A phenylalanine on a helix of the target, ringed by binder side chains, marks the center of this site. The target is a DUF4376 domain-containing protein from Deefgea, and the binder is a 120-residue nanobody. All structures and binding effects here are computed, not measured, and may be mistaken.

Target sequence: MYQLTKNPDIVILIENGASIPRGHRWFNDYETWLAAGGVPLTVETDEELRQGMVTKINTWRDQQEAAGFVFGHAEHTWDGGVAVATRLQNSVKMPWLPAGFYWTDANNVDVPMTLEQLQQLIAAHDQAIFNQGFRIHDRQRTMKAEVEKLSGEALAGFVVGWPA

Starting nanobody: QLQLVESGGGLVQPGGSLRLSCEASGFTFRGTPIAWYRQAPGKQRELVAFIASVDVPLYADSVKGRFTISRDNAKNTVYLQMNSLRPEDTAIYYCAKFSTDSGGRLEFYWGKGTPVTVSS

Modelled complex:
């Protein structure tokens, strides 16, 4: 099953959402399907397309929030994210650290740490996860605002993601 | 219901001081990171100061040595002491927190903001 777009040289394969341009071998599959009596879905209305874009933006946001990130602290680069936050908080539940305690940086370097140094790393990570979350939140709001203002071909051509 | 309420903003001359307060309710306050952001007209919000889950303060370079963030867990309040104020500190100041919902999703909560004007 295929769907028409506002660009007559592009169709969407519904099964996987692929955009198939004329000249691609899969466009020949579409033309064969048409010749066999296939009837594509019509061009989406602007409202249907806008709602689909909002859904894509929400999916993108969820993917960015689940993805890890890196941040700098004490002349190392560290892995960060929600899972890292949990591991860091668990490490300070004890009144002391095990002998030989270390935290591994983003380049697989084991960095020995005192409890005070680990607390400074936690503070840096808290700020980094806050900053990353703010960037993602701001970007998804910006994209939704843009999609609300667009129509026609500009709306159909909107690309979800970080700015180039 | 989660709330963050800023207060203490106003008009002050250059070189003056203000103390902002962010009173929190509706969540476990102890151990929750709290940030102060500011937004000047026509500019993006920027981080000013941050108090981490382990109560370690962090500052933007532009305010280091002039601003002090602190937490009072008994009052569920975060303070921002602003000294040696400059005209470029003029902005609406917001406190903010993040939390993880049941799906691991980061959610940001903002106060309504408190305006600060530094002008002669």
């Amino acid at each position: 099953m295929y769907q028409l777009t506002k660009n007559p040289d592009i169709v969407i394969l519904i099964e996987n959402g692929a955009s198939i341009p004329r000249g691609h071998r899969w466009f020949n599959d579409y033309e064969t399907w048409l010749a066999a009596g296939g009837v594509p879905l019509t061009v989406e209305t602007d409202e249907e397309l806008r709602q689909g874009m909002v859904t894509k933006i929400n999916t993108w946001r969820d993917q960015q929030e689940a993805a890890g990130f890196v941040f700098g602290h004490a002349e190392h680069t560290w892995d960060g994210g929600v899972a890292v936050a949990t591991r860091l908080q668990n490490s300070v539940k004890m009144p002391w650290l095990p002998a030989g305690f270390y935290w591994t940086d983003a380049n697989n370097v084991d960095v020995p740490m005192t409890l005070e140094q680990l607390q400074q790393l936690i503070a840096a990570h808290d700020q980094a996860i806050f900053n990353q979350g703010f960037r993602i939140h701001d970007r998804q709001r910006t994209m939704k605002a843009e999609v609300e203002k667009l129509s026609g071909e500009a709306l159909a051509g909107f690309v979800v993601g970080w700015p180039a | 219901q989660l709330q963050l309420v800023e207060s203490g903003g106003g008009l002050v001359q250059p070189g003056g001081s203000l103390r902002l307060s962010c009173e929190a309710s509706g969540f476990t306050f102890r151990g929750t990171p709290i940030a102060w952001y500011r937004q000047a007209p026509g500019k993006q919000r920027e981080l000013v100061a941050f108090i981490a889950s382990v109560d370690v303060p962090l500052y933007a370079d532009s305010v280091k040595g002039r601003f002090t963030i602190s937490r009072d867990n008994a009052k569920n309040t975060v303070y921002l002491q602003m000294n040696s104020l400059r005209p470029e500190d003029t902005a609406i100041y917001y406190c903010a927190k993040f939390s993880t919902d049941s799906g691991g999703r980061l959610e940001f909560y903002w106060g309504k903001g408190t305006p600060v004007t530094v002008s002669s």

Numbering runs sequentially along each chain, not by an antibody scheme. The central phenylalanine is target Phe130. Each round mutates the baseline, the best nanobody so far.

## Round 1: position 54

Serine in place of Val54 in CDR2 is computed to be strongly unfavorable. Valine rests against target Gln119 and Ile122, whereas the serine variant cannot be placed reliably on the target. Nonpolar bulk may be needed here.

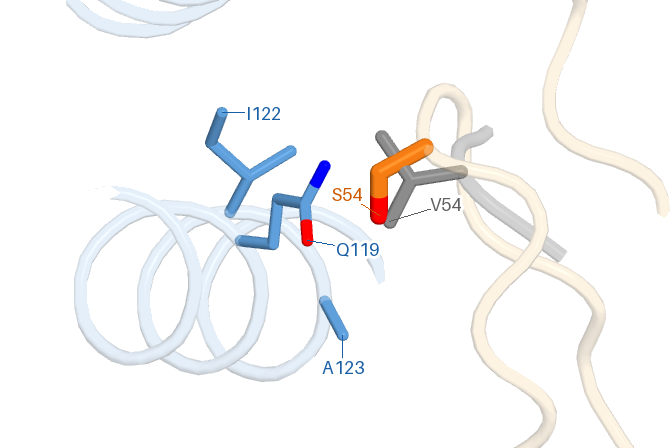
Serine (new, orange) in place of Val54 (old, gray), with target Gln119, Ile122 and Ala123 in blue. In every panel, a dashed line is a polar contact in that particular model; the description keeps to bonds found in a majority of the models.

## Round 2: positions 50 and 108

Glutamines in place of Phe50 in CDR2 and Phe108 in CDR3 leave predicted binding about level. Both positions stop packing against target Phe130, but Gln50 hydrogen-bonds to the target backbone at Ala123 and Gln127, and Gln108 does so at Phe130. These bonds may offset the lost packing. The baseline stays.

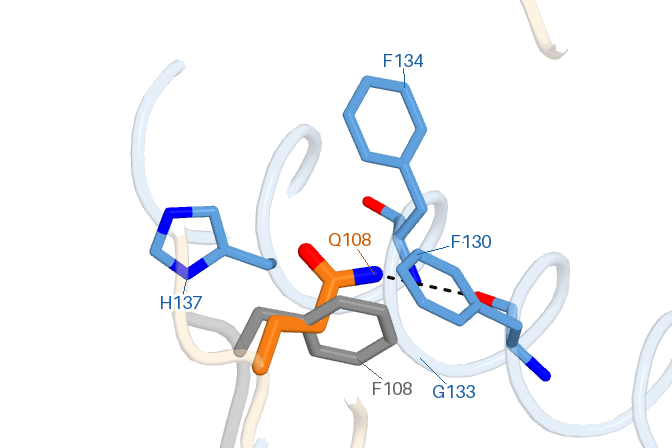
Glutamine in place of Phe108, with target Phe130, Gly133, Phe134 and His137.

## Round 3: position 58

Threonine in place of Leu58 in CDR2 is computed to be neutral and is not kept. Either side chain lies against target Gln127, so the shorter one seems sufficient.

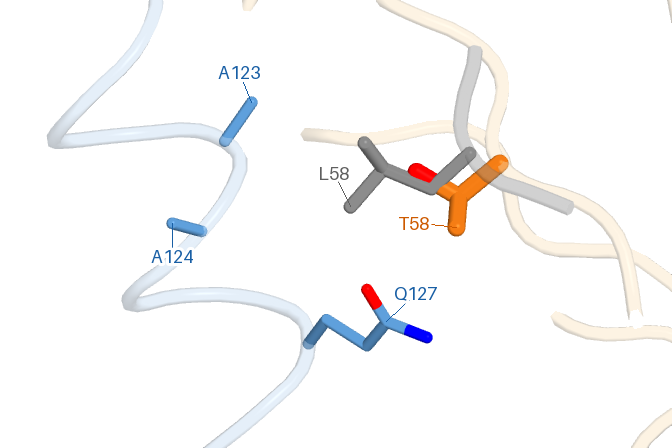
Threonine in place of Leu58, with target Ala123, Ala124 and Gln127.

## Round 4: position 108

With isoleucine in place of Phe108, the prediction hardly moves and the baseline stands. The ring covers target Phe130, Gly133 and Phe134, while isoleucine meets His137 instead. This position appears tolerant.

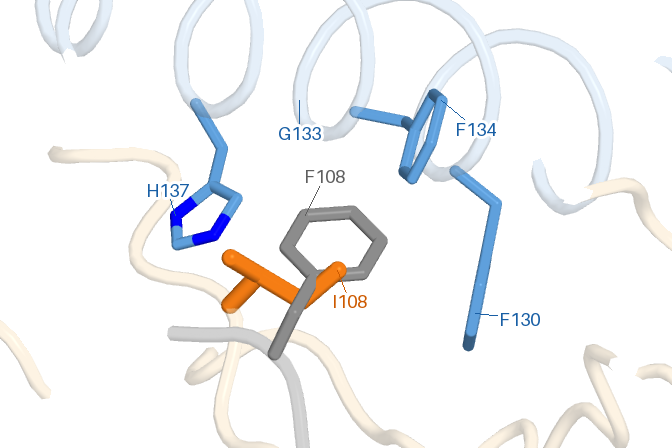
Isoleucine in place of Phe108, with target Phe130, Gly133, Phe134 and His137.

## Round 5: position 106

Tyrosine in place of Leu106 in CDR3 is predicted to boost binding. It retains leucine's contacts with target Glu65, Val82 and Ile129, extends to Gly133 and Ile136, and hydrogen-bonds to the Glu65 backbone. The ring probably fills this largely nonpolar patch more fully. Tyr106 enters the baseline.

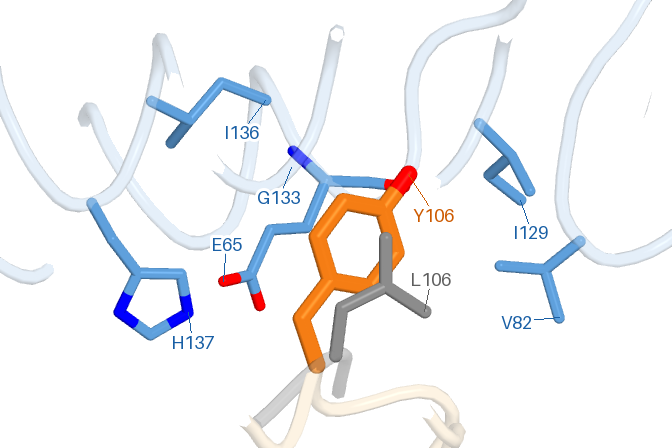
Tyrosine in place of Leu106, with target Glu65, Val82, Ile129, Gly133 and Ile136.

## Round 6: positions 98 and 106

Leucine in place of Phe98 with phenylalanine in place of Tyr106, both in CDR3, outperforms the baseline in silico. Leu98 keeps target Phe130 but releases Ile129. Phe106 gives up target Ile136, retains the other packing, and bonds to Glu65 through its own backbone. A smaller residue at 98 might ease crowding around target Ile129, but neither mutation can be credited alone. Both are carried forward.

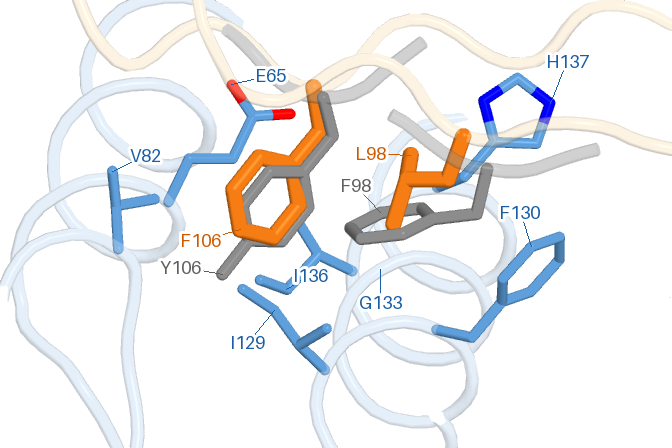
Leucine in place of Phe98 and phenylalanine in place of Tyr106, with target Glu65, Val82, Ile129 and Phe130.

## Round 7: position 52

Serine in place of Ala52 in CDR2 makes no clear predicted difference. Both sit against target Ala123 and Asp126, and the hydroxyl finds no hydrogen bond to the target. Alanine stays.

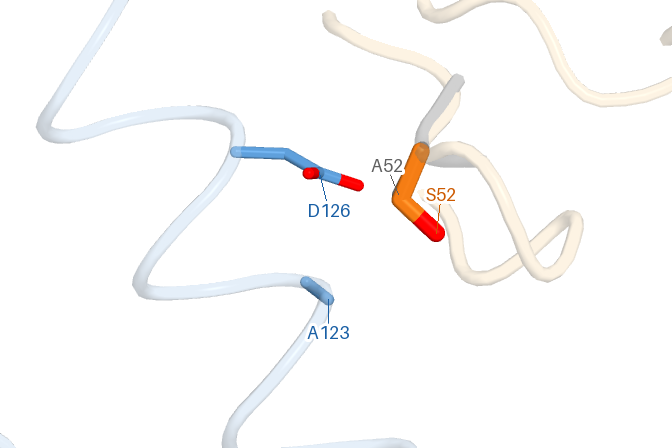
Serine in place of Ala52, with target Ala123 and Asp126.

## Round 8: position 106

Leucine in place of Phe106 gives a poorer predicted binder. It still touches target Glu65 and Ile129, but loses Val82, Gly133 and the backbone hydrogen bond to Glu65. Binder Thr100 picks up target Val82, apparently without making up for the ring.

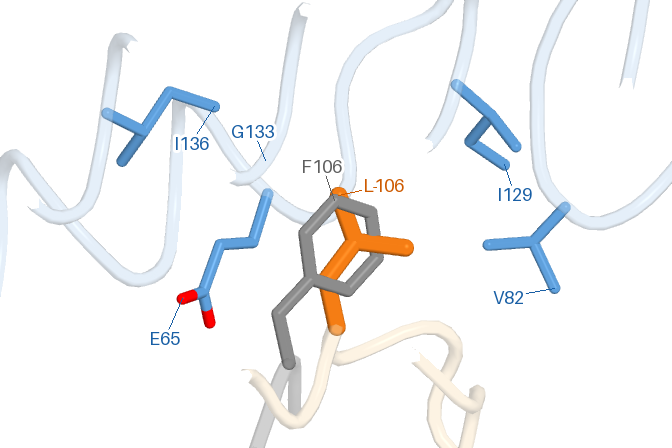
Leucine in place of Phe106, with target Glu65, Val82, Ile129 and Gly133.

## Round 9: position 50

For tyrosine in place of Phe50, the predicted effect is strongly negative. The ring still lies on target Asp126, Gln127 and Phe130, and adds a hydrogen bond to the Asp126 backbone. The contacts do not explain the drop.

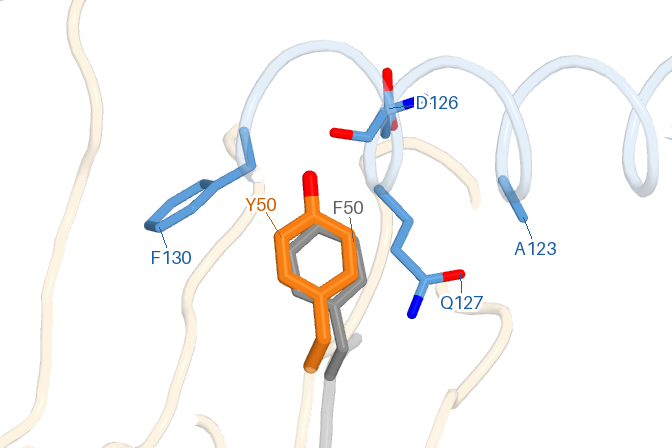
Tyrosine in place of Phe50, with target Asp126, Gln127 and Phe130.

## Round 10: position 105

Leucine in place of Arg105 in CDR3 is predicted to diminish binding. Arginine forms a salt bridge with target Asp62, though near the like charge of Arg61. Leucine only grazes target Asp62 and Glu65, suggesting that losing the charge pair costs more than relieving the repulsion gains.

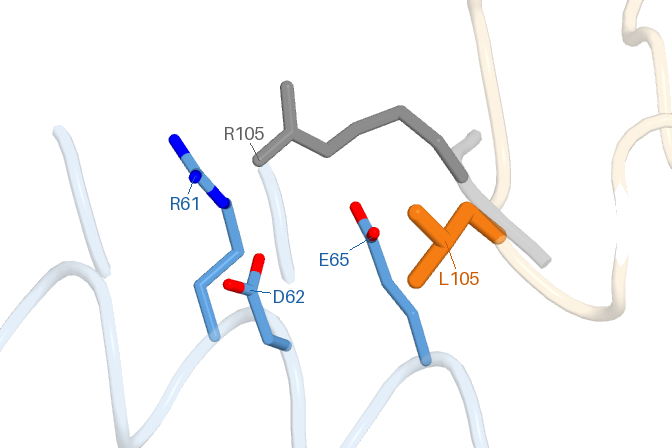
Leucine in place of Arg105, with target Arg61, Asp62 and Glu65.

## Round 11: positions 104 and 106

Leucines in place of Gly104 and Phe106 underperform by a wide margin in silico. Leu104 merely brushes target Glu65, Ala66 and Val82, while Leu106 loses target Gly133 and the bond to Glu65. The drop exceeds that of Leu106 alone, so glycine may help CDR3 adopt its shape.

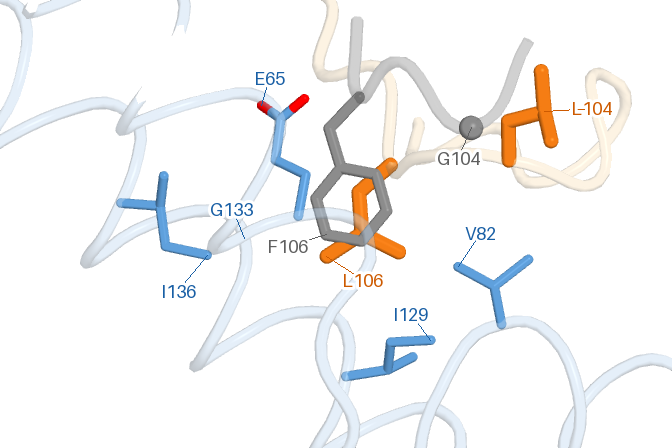
Leucines in place of Gly104 and Phe106, with target Glu65, Val82, Ile129 and Gly133.

## Round 12: positions 35 and 106

Glycine in place of Ala35 in CDR1, paired with leucine in place of Phe106, is computed to be unfavorable. Position 35 loses target Phe130, and Leu106 holds only target Glu65. Since Leu106 alone fares similarly, the glycine's share is unclear.

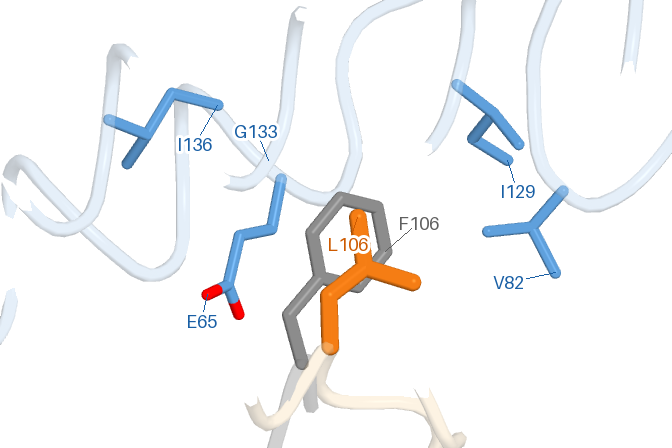
Leucine in place of Phe106, with target Glu65, Val82, Ile129 and Gly133.

## Round 13: position 50

Tryptophan in place of Phe50 yields a poorer predicted binder. It meets the same target residues, and binder Tyr37 gains a hydrogen bond to target Asn131, but binder Ala35 parts from target Phe130. The larger ring may disturb its neighbors' fit.

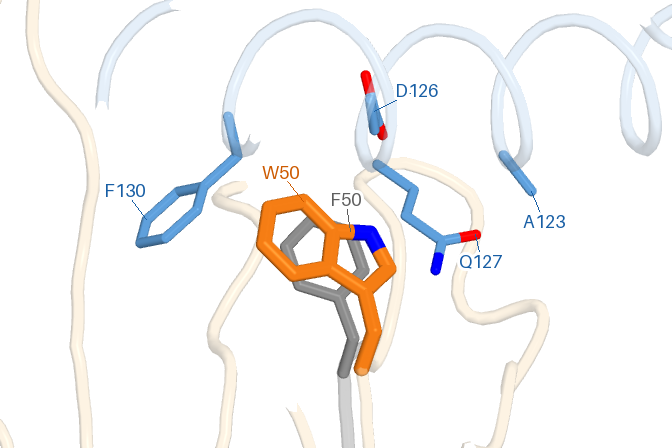
Tryptophan in place of Phe50, with target Asp126, Gln127 and Phe130.

## Round 14: position 106

The predicted effect of lysine in place of Phe106 is negative. Its backbone bonds to target Arg61 and Glu65, but packing against Val82, Ile129 and Gly133 disappears. A flexible, charged side chain seems ill suited to that nonpolar surface.

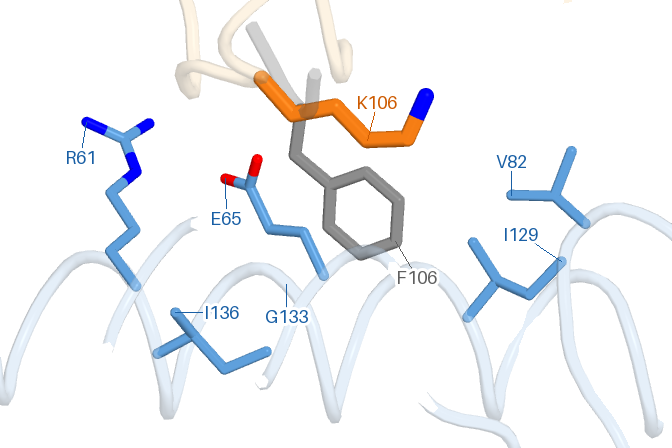
Lysine in place of Phe106, with target Arg61, Glu65, Val82 and Ile129.

## Round 15: positions 53 and 54

Proline in place of Ser53 and alanine in place of Val54 are predicted to diminish binding sharply. No reliable bound arrangement emerges. In the baseline, Ser53 hydrogen-bonds to target Gln89 and Asp126, the latter also through its backbone. Proline lacks both hydroxyl and amide hydrogen, and alanine offers less to target Gln119 and Ile122, so either mutation could be responsible.

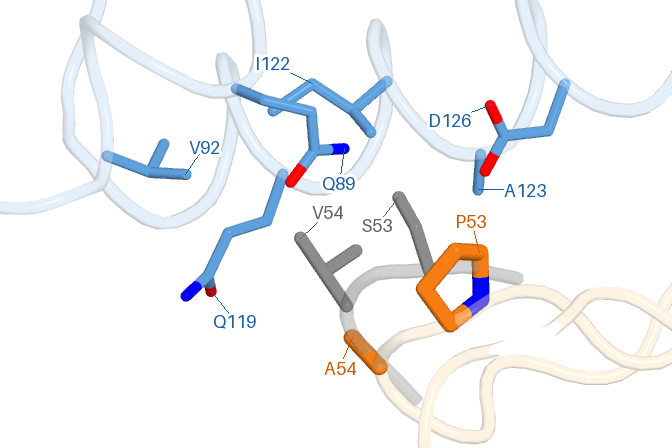
Proline in place of Ser53 and alanine in place of Val54, with target Gln89, Gln119, Ile122 and Asp126.

## Round 16: position 98

Isoleucine in place of Leu98 underperforms in silico. It touches target Ile129 as well as Phe130, but binder Phe106 loses its backbone bond to target Glu65. Branching near the backbone may shift the loop.

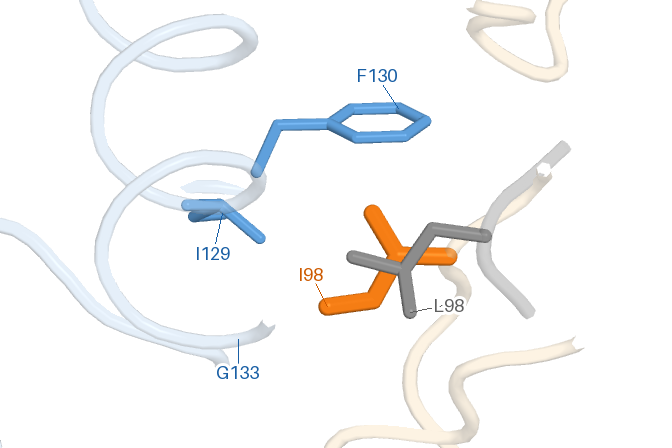
Isoleucine in place of Leu98, with target Ile129, Phe130 and Gly133.

## Round 17: position 98

Tyrosine in place of Leu98 is computed to be unfavorable. Like isoleucine, it keeps target Phe130 and adds Ile129. That extra contact may represent crowding, since binder Phe106 also lies there.

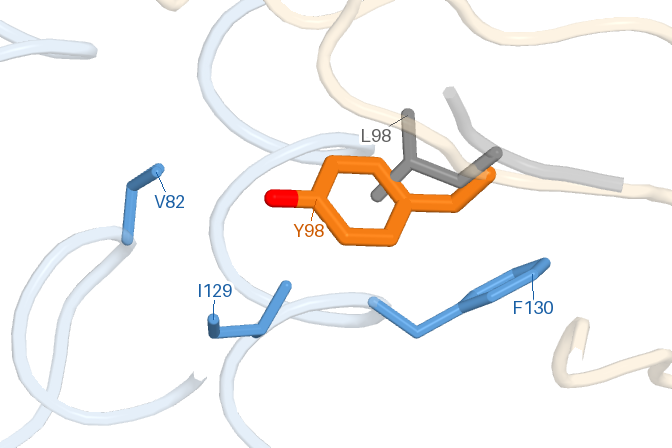
Tyrosine in place of Leu98, with target Val82, Ile129 and Phe130.

## Round 18: position 54

Tyrosine in place of Val54 makes a better predicted binder and joins the baseline. Its target partners remain Gln119 and Ile122, while binder Ser53 loses its bond to target Gln89. The ring may cover those partners more broadly, though the contacts alone do not explain the gain.

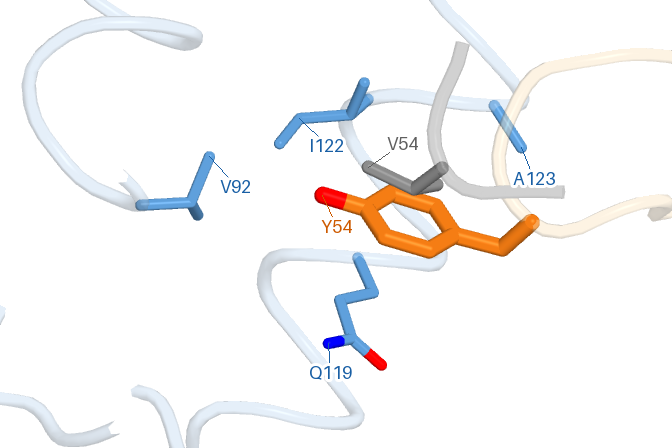
Tyrosine in place of Val54, with target Val92, Gln119, Ile122 and Ala123.

## The resulting design

The best design overall carries Tyr54, Leu98 and Phe106. It is a far better predicted binder than the start, and its interface is modelled with confidence.

Final nanobody: QLQLVESGGGLVQPGGSLRLSCEASGFTFRGTPIAWYRQAPGKQRELVAFIASYDVPLYADSVKGRFTISRDNAKNTVYLQMNSLRPEDTAIYYCAKLSTDSGGRFEFYWGKGTPVTVSS

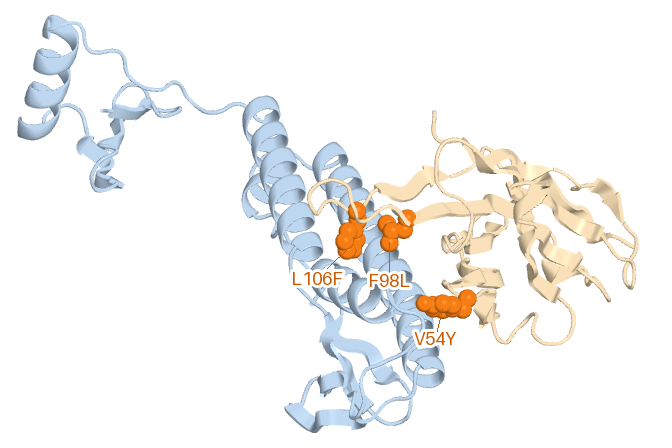
The final complex, with the target pale blue, the binder pale orange and side chains that differ from the start as orange spheres.

## What this target wants

The predictions favor a mostly nonpolar collar around target Phe130, formed by binder Ala35, Tyr37, Phe50, Leu98 and Phe108, with Arg45 and Trp110 against nearby target Phe134. Fit appears to matter more than size: leucine is preferred to isoleucine or tyrosine at 98, and phenylalanine to tryptophan or especially tyrosine at 50. Paired glutamines at 50 and 108 are tolerated, as are the single mutations tried at 52, 58 and 108.

On either side, the predictions favor an aromatic ring: at binder 106 against target Glu65, Val82, Ile129 and Gly133, and at binder 54 against target Gln119 and Ile122. They also support keeping binder Arg105 and, less certainly, Gly104 and the Ser53 that bonds to target Asp126. They argue against leucine or lysine at 106, serine at 54, and proline at 53 combined with alanine at 54.